# Mutating an antibody Fv against Roseburia RNA polymerase subunit M

The antibody covered a largely helical surface of DNA-directed RNA polymerase subunit M from Roseburia. Aromatic and aliphatic side chains lay along this surface, with polar and charged groups among them and in the adjoining loops. All structures and binding outcomes described here came from computation, and none was measured.

Target sequence: MMKIYICPQCGWLRMVSRRKDVECHQCGNAQMRLTNLDLEKYTSMSEQDRISYADAWLYIHNRQKD

Starting Fv sequence: VH: EVQLVQSGAEVKKPGASVKVSCKASGYTFTGSAMHWVRQAPGQGLEWIGGILPIFDEIKYRRKFQGRVTMTADTSTSTVYMELSSLRSEDTAVYYCTRPGAHGRSISAAYWGQGTLVTVSS VL: DVQVTQSPSSLSASVGDRVTITCRSSQSAYDDPFNYLPSWYLHKPGKAPQLLIYGASNRASGVPDRFSGSGSGTDFTLTISSLQPEDFATYYCLQGNLMSYTFGQGTKVEIK

This is the structural model for those sequences.
């Protein structure tokens, strides 16, 4: 079962089958985070949709709360 | 082609509520924020709030906190904005808008046609 | 909260004139990695706003090349190099982030 992970540092998205630790190959971050994307949604997204998702994810999870 | 189609004009009395809809088509609905902006007669553009359905995130301008509720229905690709306790100052054209695919820049590229809400006794 | 101020509030100009509108924020876009670079909009009565410039300096699709944007930090400008009759409108800058927009108060450009 494929799962979609995101790098919390650079936003790189990665599809993996199953791993305890998922490393970012773009920036070397050792702990990628599980997204709320399933495989069907991910594969249906355009490149621009994926970039927008990653930017939103980074904003929501790394922003300074008001 | 991205399209945002809003519900029709409304006439309301002070103290009532209004709920405006914005139906999106031509893109994957869940990947983008949707914002609501209004313009009262003789006034500039005023941001009301934004919603990001895929993360269940909502933020309202402080001025509207407590009177505005934004919701999304992903099954119909529709976002709603409800404004309660209406006053004559709430008479305005209400727009939904969403960003384009321009990276990390603000780019309210797509706008609905606008919904006139008139509040009068 | 971020404050965004446009200057001037209004102006009158003739066809062919060079017009410059400025947008100044109380907070630098550089100070917060999640603050987006500003964008510029044209708005005419009865029509939805139209995106002109995004990312401070990039023209949106279909926008004539007489429109240009520049600036950095807290100070940004929109320039119309040769004003045309159809450019009579109110212009807005927008600054903020993914979840929070702040519009300038607007600049009304009137043709003499």
């Amino acid at each position: 079962m494929m799962k979609i992970y995101i790098c919390p540092q650079c936003g790189w998205l990665r599809m993996v089958s199953r791993r305890k630790d998922v490393e970012c190959h773009q920036c070397g971050n050792a702990q990628m985070r599980l997204t709320n994307l399933d495989l069907e949604k991910y594969t249906s997204m355009s490149e621009q949709d994926r970039i927008s998702y990653a930017d939103a994810w980074l904003y929501i999870h790394n922003r300074q709360k008001d | 082609e991205v399209q945002l189609v809003q519900s029709g004009a409304e006439v309301k009395k002070p103290g009532a509520s209004v709920k405006v809809s914005c139906k999106a088509s031509g893109y994957t609905f869940t990947g983008s924020a949707m914002h609501w902006v209004r313009q009262a007669p003789g006034q500039g553009l005023e941001w009301i709030g934004g919603i990001l359905p895929i993360f269940d995130e909502i933020k309202y301008r402080r001025k509207f906190q407590g009177r505005v509720t934004m919701t999304a229905d992903t099954s119909t690709s529709t976002v709603y904005m409800e404004l309660s306790s209406l006053r004559s100052e709430d008479t305005a054209v209400y727009y939904c808008t969403r960003p384009g695919a321009h990276g990390r820049s603000i780019s309210a590229a797509y706008w609905g046609q606008g919904t006139l809400v008139t509040v009068s006794s | 909260d971020v404050q965004v101020t446009q200057s001037p509030s209004s102006l009158s100009a003739s066809v062919g004139d060079r017009v410059t509108i400025t947008c100044r924020s109380s907070q630098s876009a550089y100070d917060d990695p999640f603050n987006y670079l500003p964008s510029w909009y044209l708005h005419k009565p009865g029509k939805a706003p139209q995106l002109l410039i995004y990312g401070a300096s990039n023209r949106a699709s279909g926008v004539p090349d007489r429109f240009s944007g520049s600036g950095s930090g807290t100070d940004f400008t929109l320039t119309i190099s040769s004003l045309q009759p159809e450019d009579f409108a109110t212009y807005y800058c927008l600054q903020g982030n993914l979840m929070s927009y702040t519009f300038g108060q607007g600049t009304k450009v009137e043709i003499k």

Antibody residues carry the prefix H: (heavy chain) or L: (light chain), and target residues have no prefix. Numbering is sequential along each chain. Each variant was made from, and compared with, the best design so far, called the baseline.

In the starting model, CDR-H2 lay against Y53, A56, W57 and I60, and its H:E57 formed a salt bridge with R63. The light chain gathered around Y59, while CDR-H1 reached D49 and CDR-H3 met Q48 and D55.

## 1. H:F55->L

The mutation H:F55->L in CDR-H2 was predicted to be damaging. The phenylalanine had rested against Y53, A56, W57 and I60, a hydrophobic patch well suited to a broad ring. With leucine, the complex could not be modelled reliably, so the new contacts were unknown. Leucine is also nonpolar, which suggested that the size or flat shape of the ring mattered. H:F55 was kept.

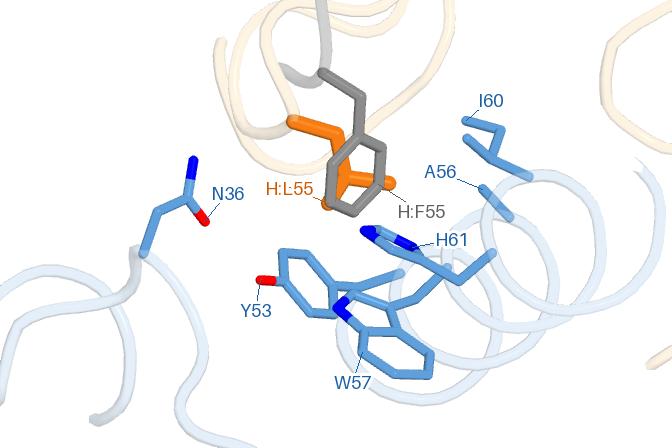
H:F55->L, with the old side chain in gray, the new one in orange, and target residues including Y53, A56, W57 and I60 in blue. Each close-up shows one of several predicted models, with close polar atoms joined by dashes; the text goes by what most predictions agree on, which may be fewer bonds.

## 2. L:F34->Y

In CDR-L1, L:F34->Y left predicted affinity about the same. Phenylalanine had touched L58, Y59, N62 and R63. Tyrosine lost L58, kept the others and added a hydrogen bond to N62. Such a bond often only replaces one made with water, which may explain the lack of benefit. The baseline did not change.

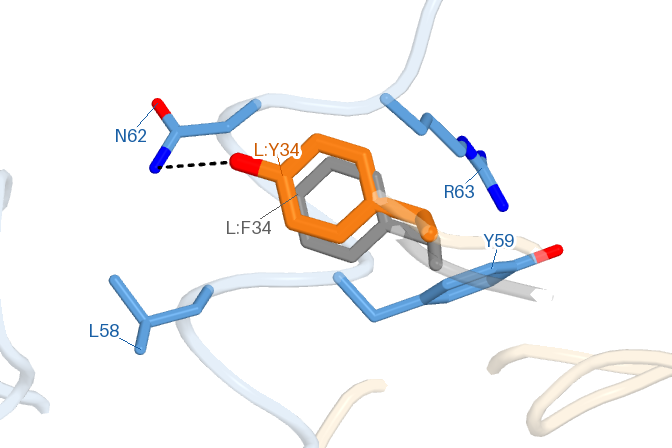
L:F34->Y beside target residues L58, Y59, N62 and R63.

## 3. H:G31->S

H:G31->S in CDR-H1 was predicted to be tolerated, without any gain. Glycine had only grazed S52 and Y53, whereas serine settled against Y53. Elsewhere, H:A101 reached I51, but the hydrogen bonds from the H:I54 backbone to N36 and from L:N97 to Y59 disappeared. These small changes may have offset one another, and the mutation was not carried forward.

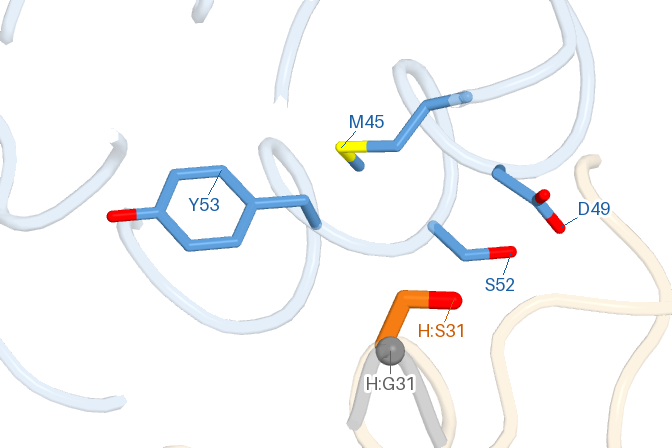
H:G31->S with M45, D49, S52 and Y53 of the target.

## 4. H:T28->I

With H:T28->I, also in CDR-H1, the Fv was expected to bind about as well as the baseline. Threonine had formed a hydrogen bond with D49. Isoleucine bonded to D49 through its backbone and lay against S44, M45 and D49. In CDR-H3, H:A101 gained contact with I51 and the H:G103 backbone bonded to D55. The added contacts did not explain the unchanged outcome, and threonine stayed.

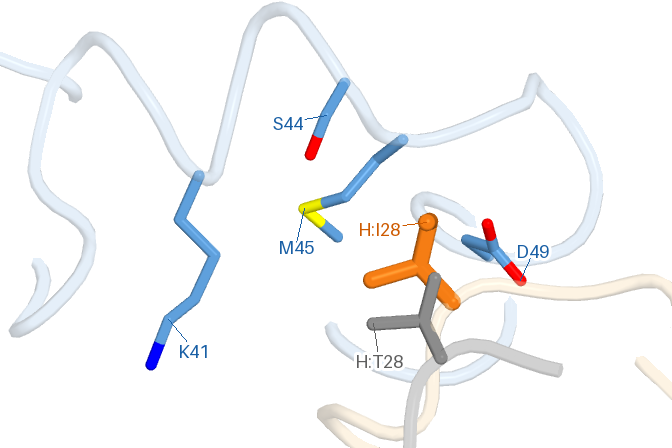
H:T28->I near target residues K41, S44, M45 and D49.

## 5. L:N97->D

Predicted binding was essentially unchanged by L:N97->D in CDR-L3. Both residues leaned on Y59 and hydrogen-bonded to it. Aspartate has nearly the shape of asparagine and can likewise accept a hydrogen bond, so the added charge apparently mattered little. The baseline retained asparagine.

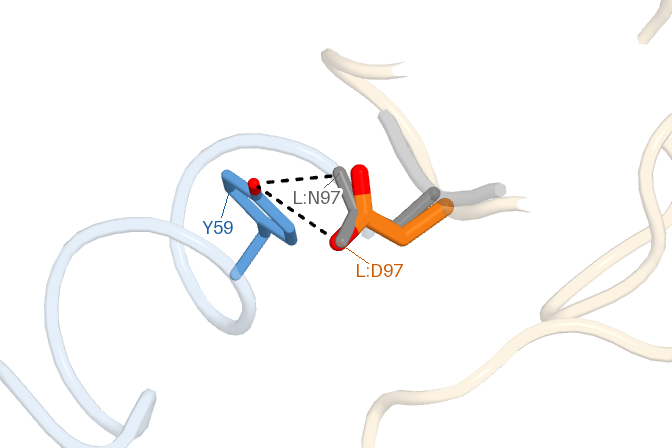
L:N97->D next to the target's Y59.

## 6. H:F55->S

The H:F55->S variant was expected to be a much weaker binder. The ring that had covered Y53, A56, W57 and I60 gave way to a small polar group, and no dependable binding geometry emerged. Taken with the milder loss for leucine, this suggested that the patch needed nonpolar bulk, which leucine supplied in part and serine hardly at all. Phenylalanine again remained.

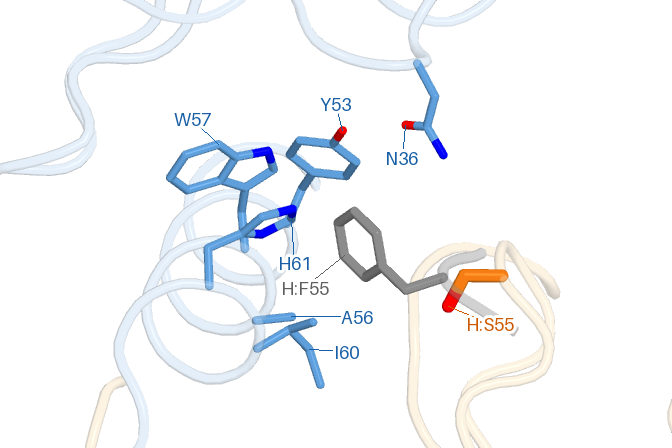
H:F55->S, with the variant superimposed on the earlier design's pose, near target residues including Y53, A56, W57 and I60.

## 7. H:S32->W

The mutation H:S32->W in CDR-H1 was predicted to be advantageous. Serine had made no lasting contact with the target. Tryptophan reached across Q48, D49 and S52 and formed a hydrogen bond with D49, while the neighboring H:G31 backbone gained one to S52. An indole offers both a wide surface and an NH donor, a combination that probably suited this polar stretch of helix. The variant became the baseline.

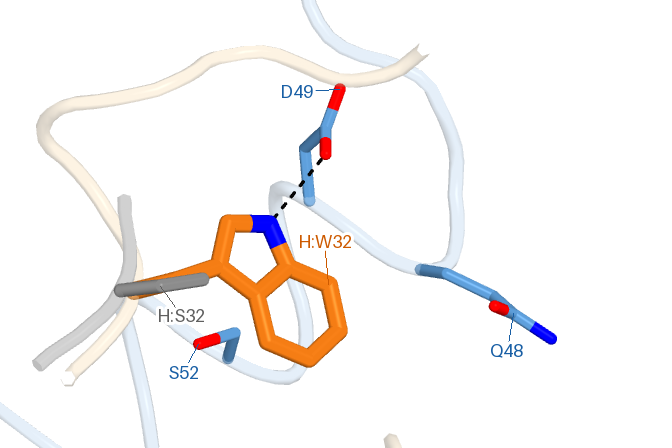
H:S32->W with target residues Q48, D49 and S52.

## 8. H:I54->Q

After H:I54->Q in CDR-H2, predicted affinity was far lower. Isoleucine had pressed against Y53 while its backbone bonded to N36. The glutamine variant could not be placed on the target with confidence. Since glutamine has the same backbone groups, the likelier cause was the exchange of a branched hydrocarbon for a flexible amide beside the tyrosine ring. The mutation was discarded.

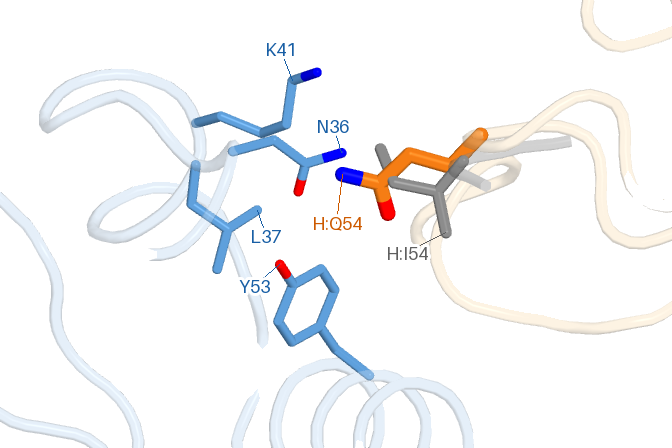
H:I54->Q, with the variant overlaid on the earlier design's pose, beside target residues N36, L37, K41 and Y53.

## 9. H:G103->S

In CDR-H3, H:G103->S made no clear difference to predicted binding. Glycine had only brushed D55, and serine formed a hydrogen bond with it. The cost of removing water from the hydroxyl and carboxylate may have cancelled the value of that bond. Glycine was retained.

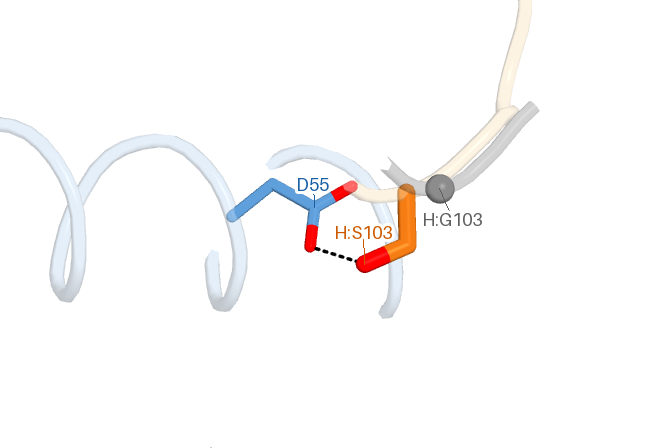
H:G103->S beside the target's D55.

## 10. H:G103->N

At the same position, H:G103->N was predicted to be tolerated but no better. Although larger than glycine, asparagine made only glancing contact with I51 and D55, and the bond between L:N97 and Y59 was lost. The amide apparently found no firm partner, and the baseline stood.

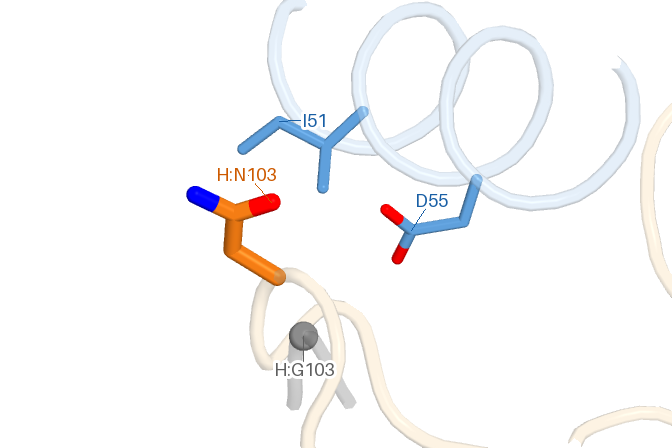
H:G103->N with target residues I51 and D55.

## 11. H:G103->H

The H:G103->H variant was expected to be neither a stronger nor a weaker binder. Histidine, like glycine, scarcely met D55. Elsewhere, L:F34 gained contact with L58, H:T28 lost contact with M45, and the hydrogen bonds from the H:I54 backbone to N36 and from L:N97 to Y59 were absent. The position seemed to have room for varied side chains without rewarding them, and histidine was not adopted.

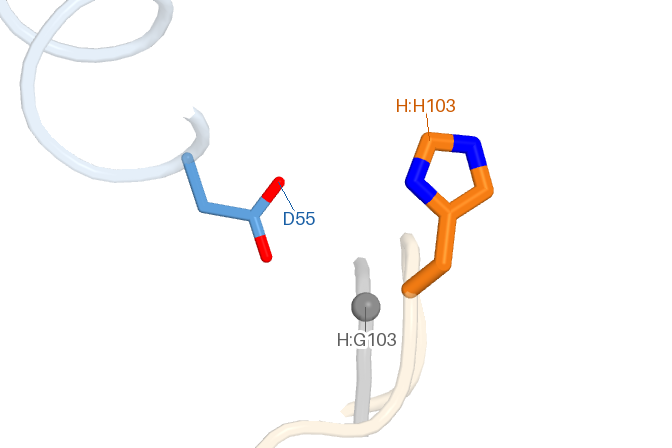
H:G103->H near D55 of the target.

## 12. L:F34->G

With L:F34->G, predicted affinity stayed close to that of the baseline. The ring had lain against Y59, N62 and R63, whereas glycine made no consistent contact. The hydrogen bonds from the H:I54 backbone to N36 and from L:N97 to Y59 also vanished. The contacts did not account for this tolerance, although the tyrosine and glycine variants together implied that the ring contributed little. The baseline kept phenylalanine.

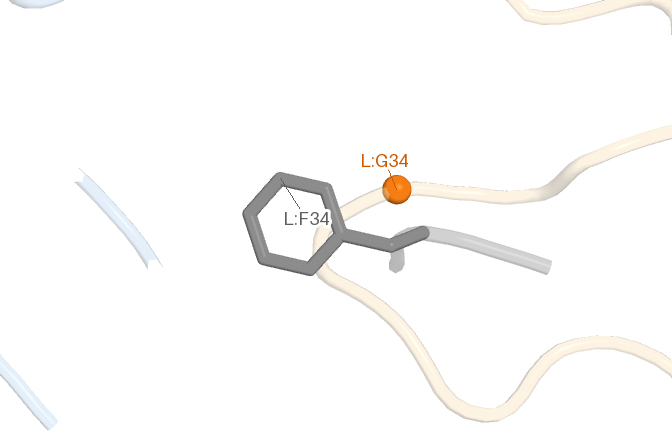
L:F34->G, with the old binder superimposed on the new pose and no target residue near enough to be drawn.

## 13. H:T30->D

After H:T30->D in CDR-H1, predicted binding was stronger. Threonine had had no stable partner on the target, but aspartate formed a salt bridge with K41. The gain most likely came from placing a negative charge within reach of the lysine, at a position with no existing contact to sacrifice. The mutation joined H:S32->W in the baseline.

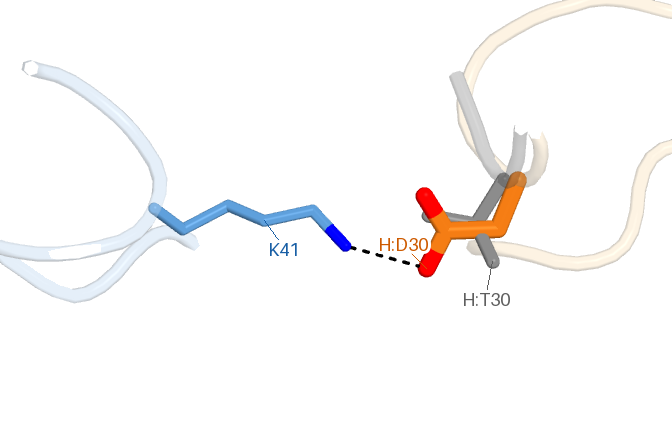
H:T30->D beside the target's K41.

## 14. H:G103->S

H:G103->S was made again on the baseline containing H:D30, and predicted affinity was once more about the same. As before, serine turned a marginal contact with D55 into a hydrogen bond. The repeat supported the inference that this bond was worth little overall, and glycine stayed.

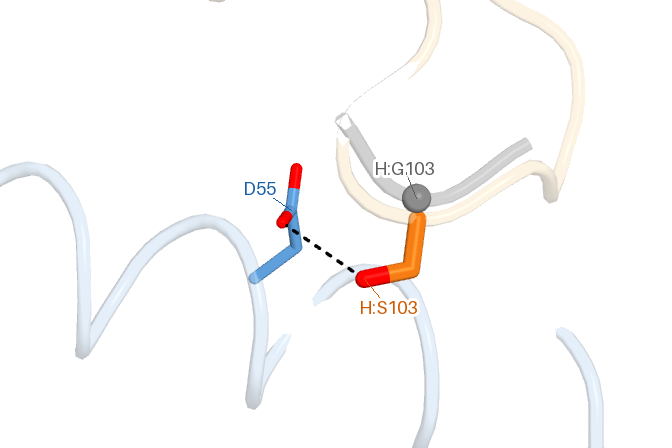
H:G103->S with target residue D55.

## 15. L:M99->Y

The mutation L:M99->Y in CDR-L3 was predicted to be severely damaging. Methionine had rested on Y59. Tyrosine touched both Y59 and I60, but H:L52 lost its contacts with A56 and I60. The rigid ring may have crowded a space that flexible methionine could fit, displacing the heavy chain's leucine. A contact gained by the light chain thus seemed to come at the heavy chain's expense, and methionine was kept.

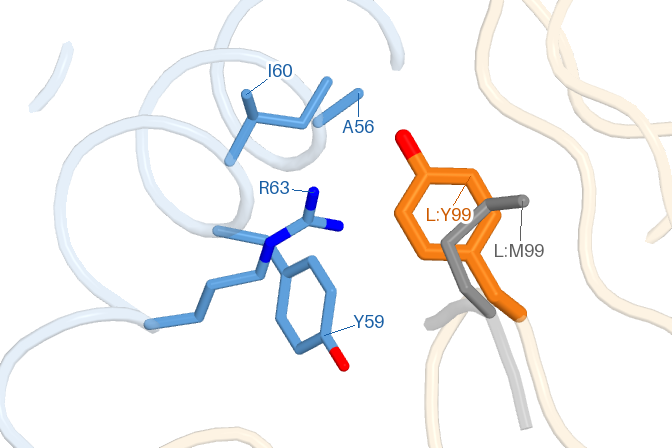
L:M99->Y among target residues A56, Y59, I60 and R63.

## 16. H:G31->V

The H:G31->V variant was expected to be a stronger binder. Glycine had contributed a backbone hydrogen bond to S52. Valine preserved it and also nestled against M45, D49 and Y53. Its branched hydrocarbon probably buried nonpolar surface on the methionine and tyrosine more effectively than serine had. Serine, however, was tried before H:W32 and H:D30 were present, so the comparison was imperfect. Valine entered the baseline.

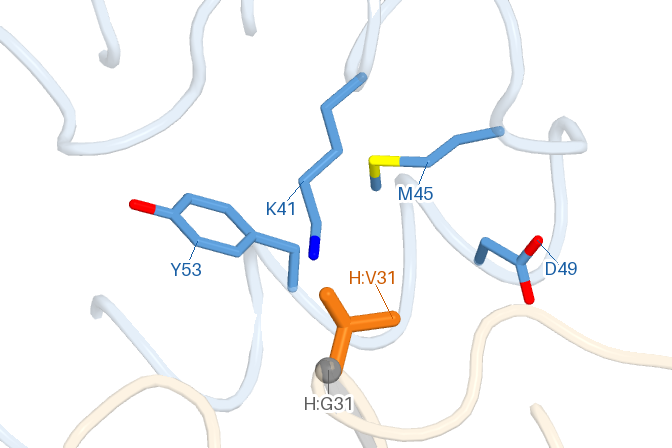
H:G31->V with K41, M45, D49 and Y53 of the target.

## 17. L:Y36->N

In CDR-L1, L:Y36->N had no appreciable effect on predicted binding. Neither tyrosine nor asparagine engaged the target persistently, so the change in size and polarity presumably fell outside the working interface. The mutation was not retained.

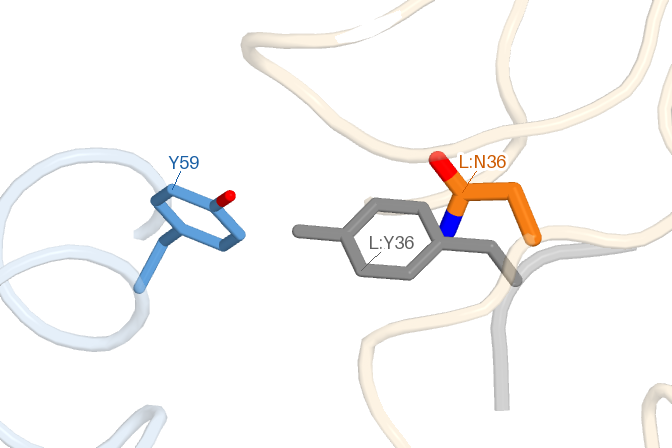
L:Y36->N shown with target residue Y59.

## The resulting design

The best design combined H:T30->D, H:G31->V and H:S32->W, all in CDR-H1. Its predicted affinity was far higher than that of the starting Fv, and its interface was modelled with confidence.

Final Fv sequence: VH: EVQLVQSGAEVKKPGASVKVSCKASGYTFDVWAMHWVRQAPGQGLEWIGGILPIFDEIKYRRKFQGRVTMTADTSTSTVYMELSSLRSEDTAVYYCTRPGAHGRSISAAYWGQGTLVTVSS VL: DVQVTQSPSSLSASVGDRVTITCRSSQSAYDDPFNYLPSWYLHKPGKAPQLLIYGASNRASGVPDRFSGSGSGTDFTLTISSLQPEDFATYYCLQGNLMSYTFGQGTKVEIK

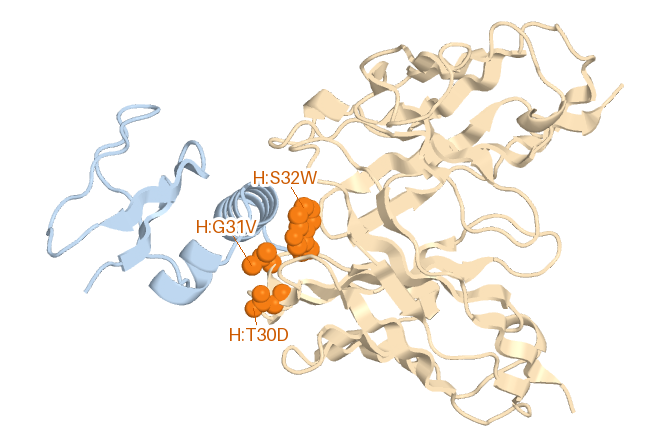
The whole final complex, with the target in pale blue, the binder in pale orange and the side chains that differ from the start as orange spheres.

## What the target wanted from a binder

The predictions favored a hydrophobic core in CDR-H2, with aromatic H:F55 over Y53, A56, W57 and I60, and branched, nonpolar H:I54 against Y53. Beside it, they preferred flexible L:M99 on Y59, apparently because it left H:L52 room to reach A56 and I60. In CDR-H1 they favored an acidic H:D30 facing K41, a compact hydrophobic H:V31 against M45 and Y53, and a large, hydrogen-bonding H:W32 across Q48, D49 and S52.

The substitutions tried at H:T28, H:G103, L:F34, L:Y36 and L:N97 were predicted to be tolerated, and extra hydrogen bonds to D55 or N62 brought no expected benefit. The changes to avoid, according to the predictions, were a smaller side chain at H:F55, a polar one at H:I54 and a bulky ring at L:M99.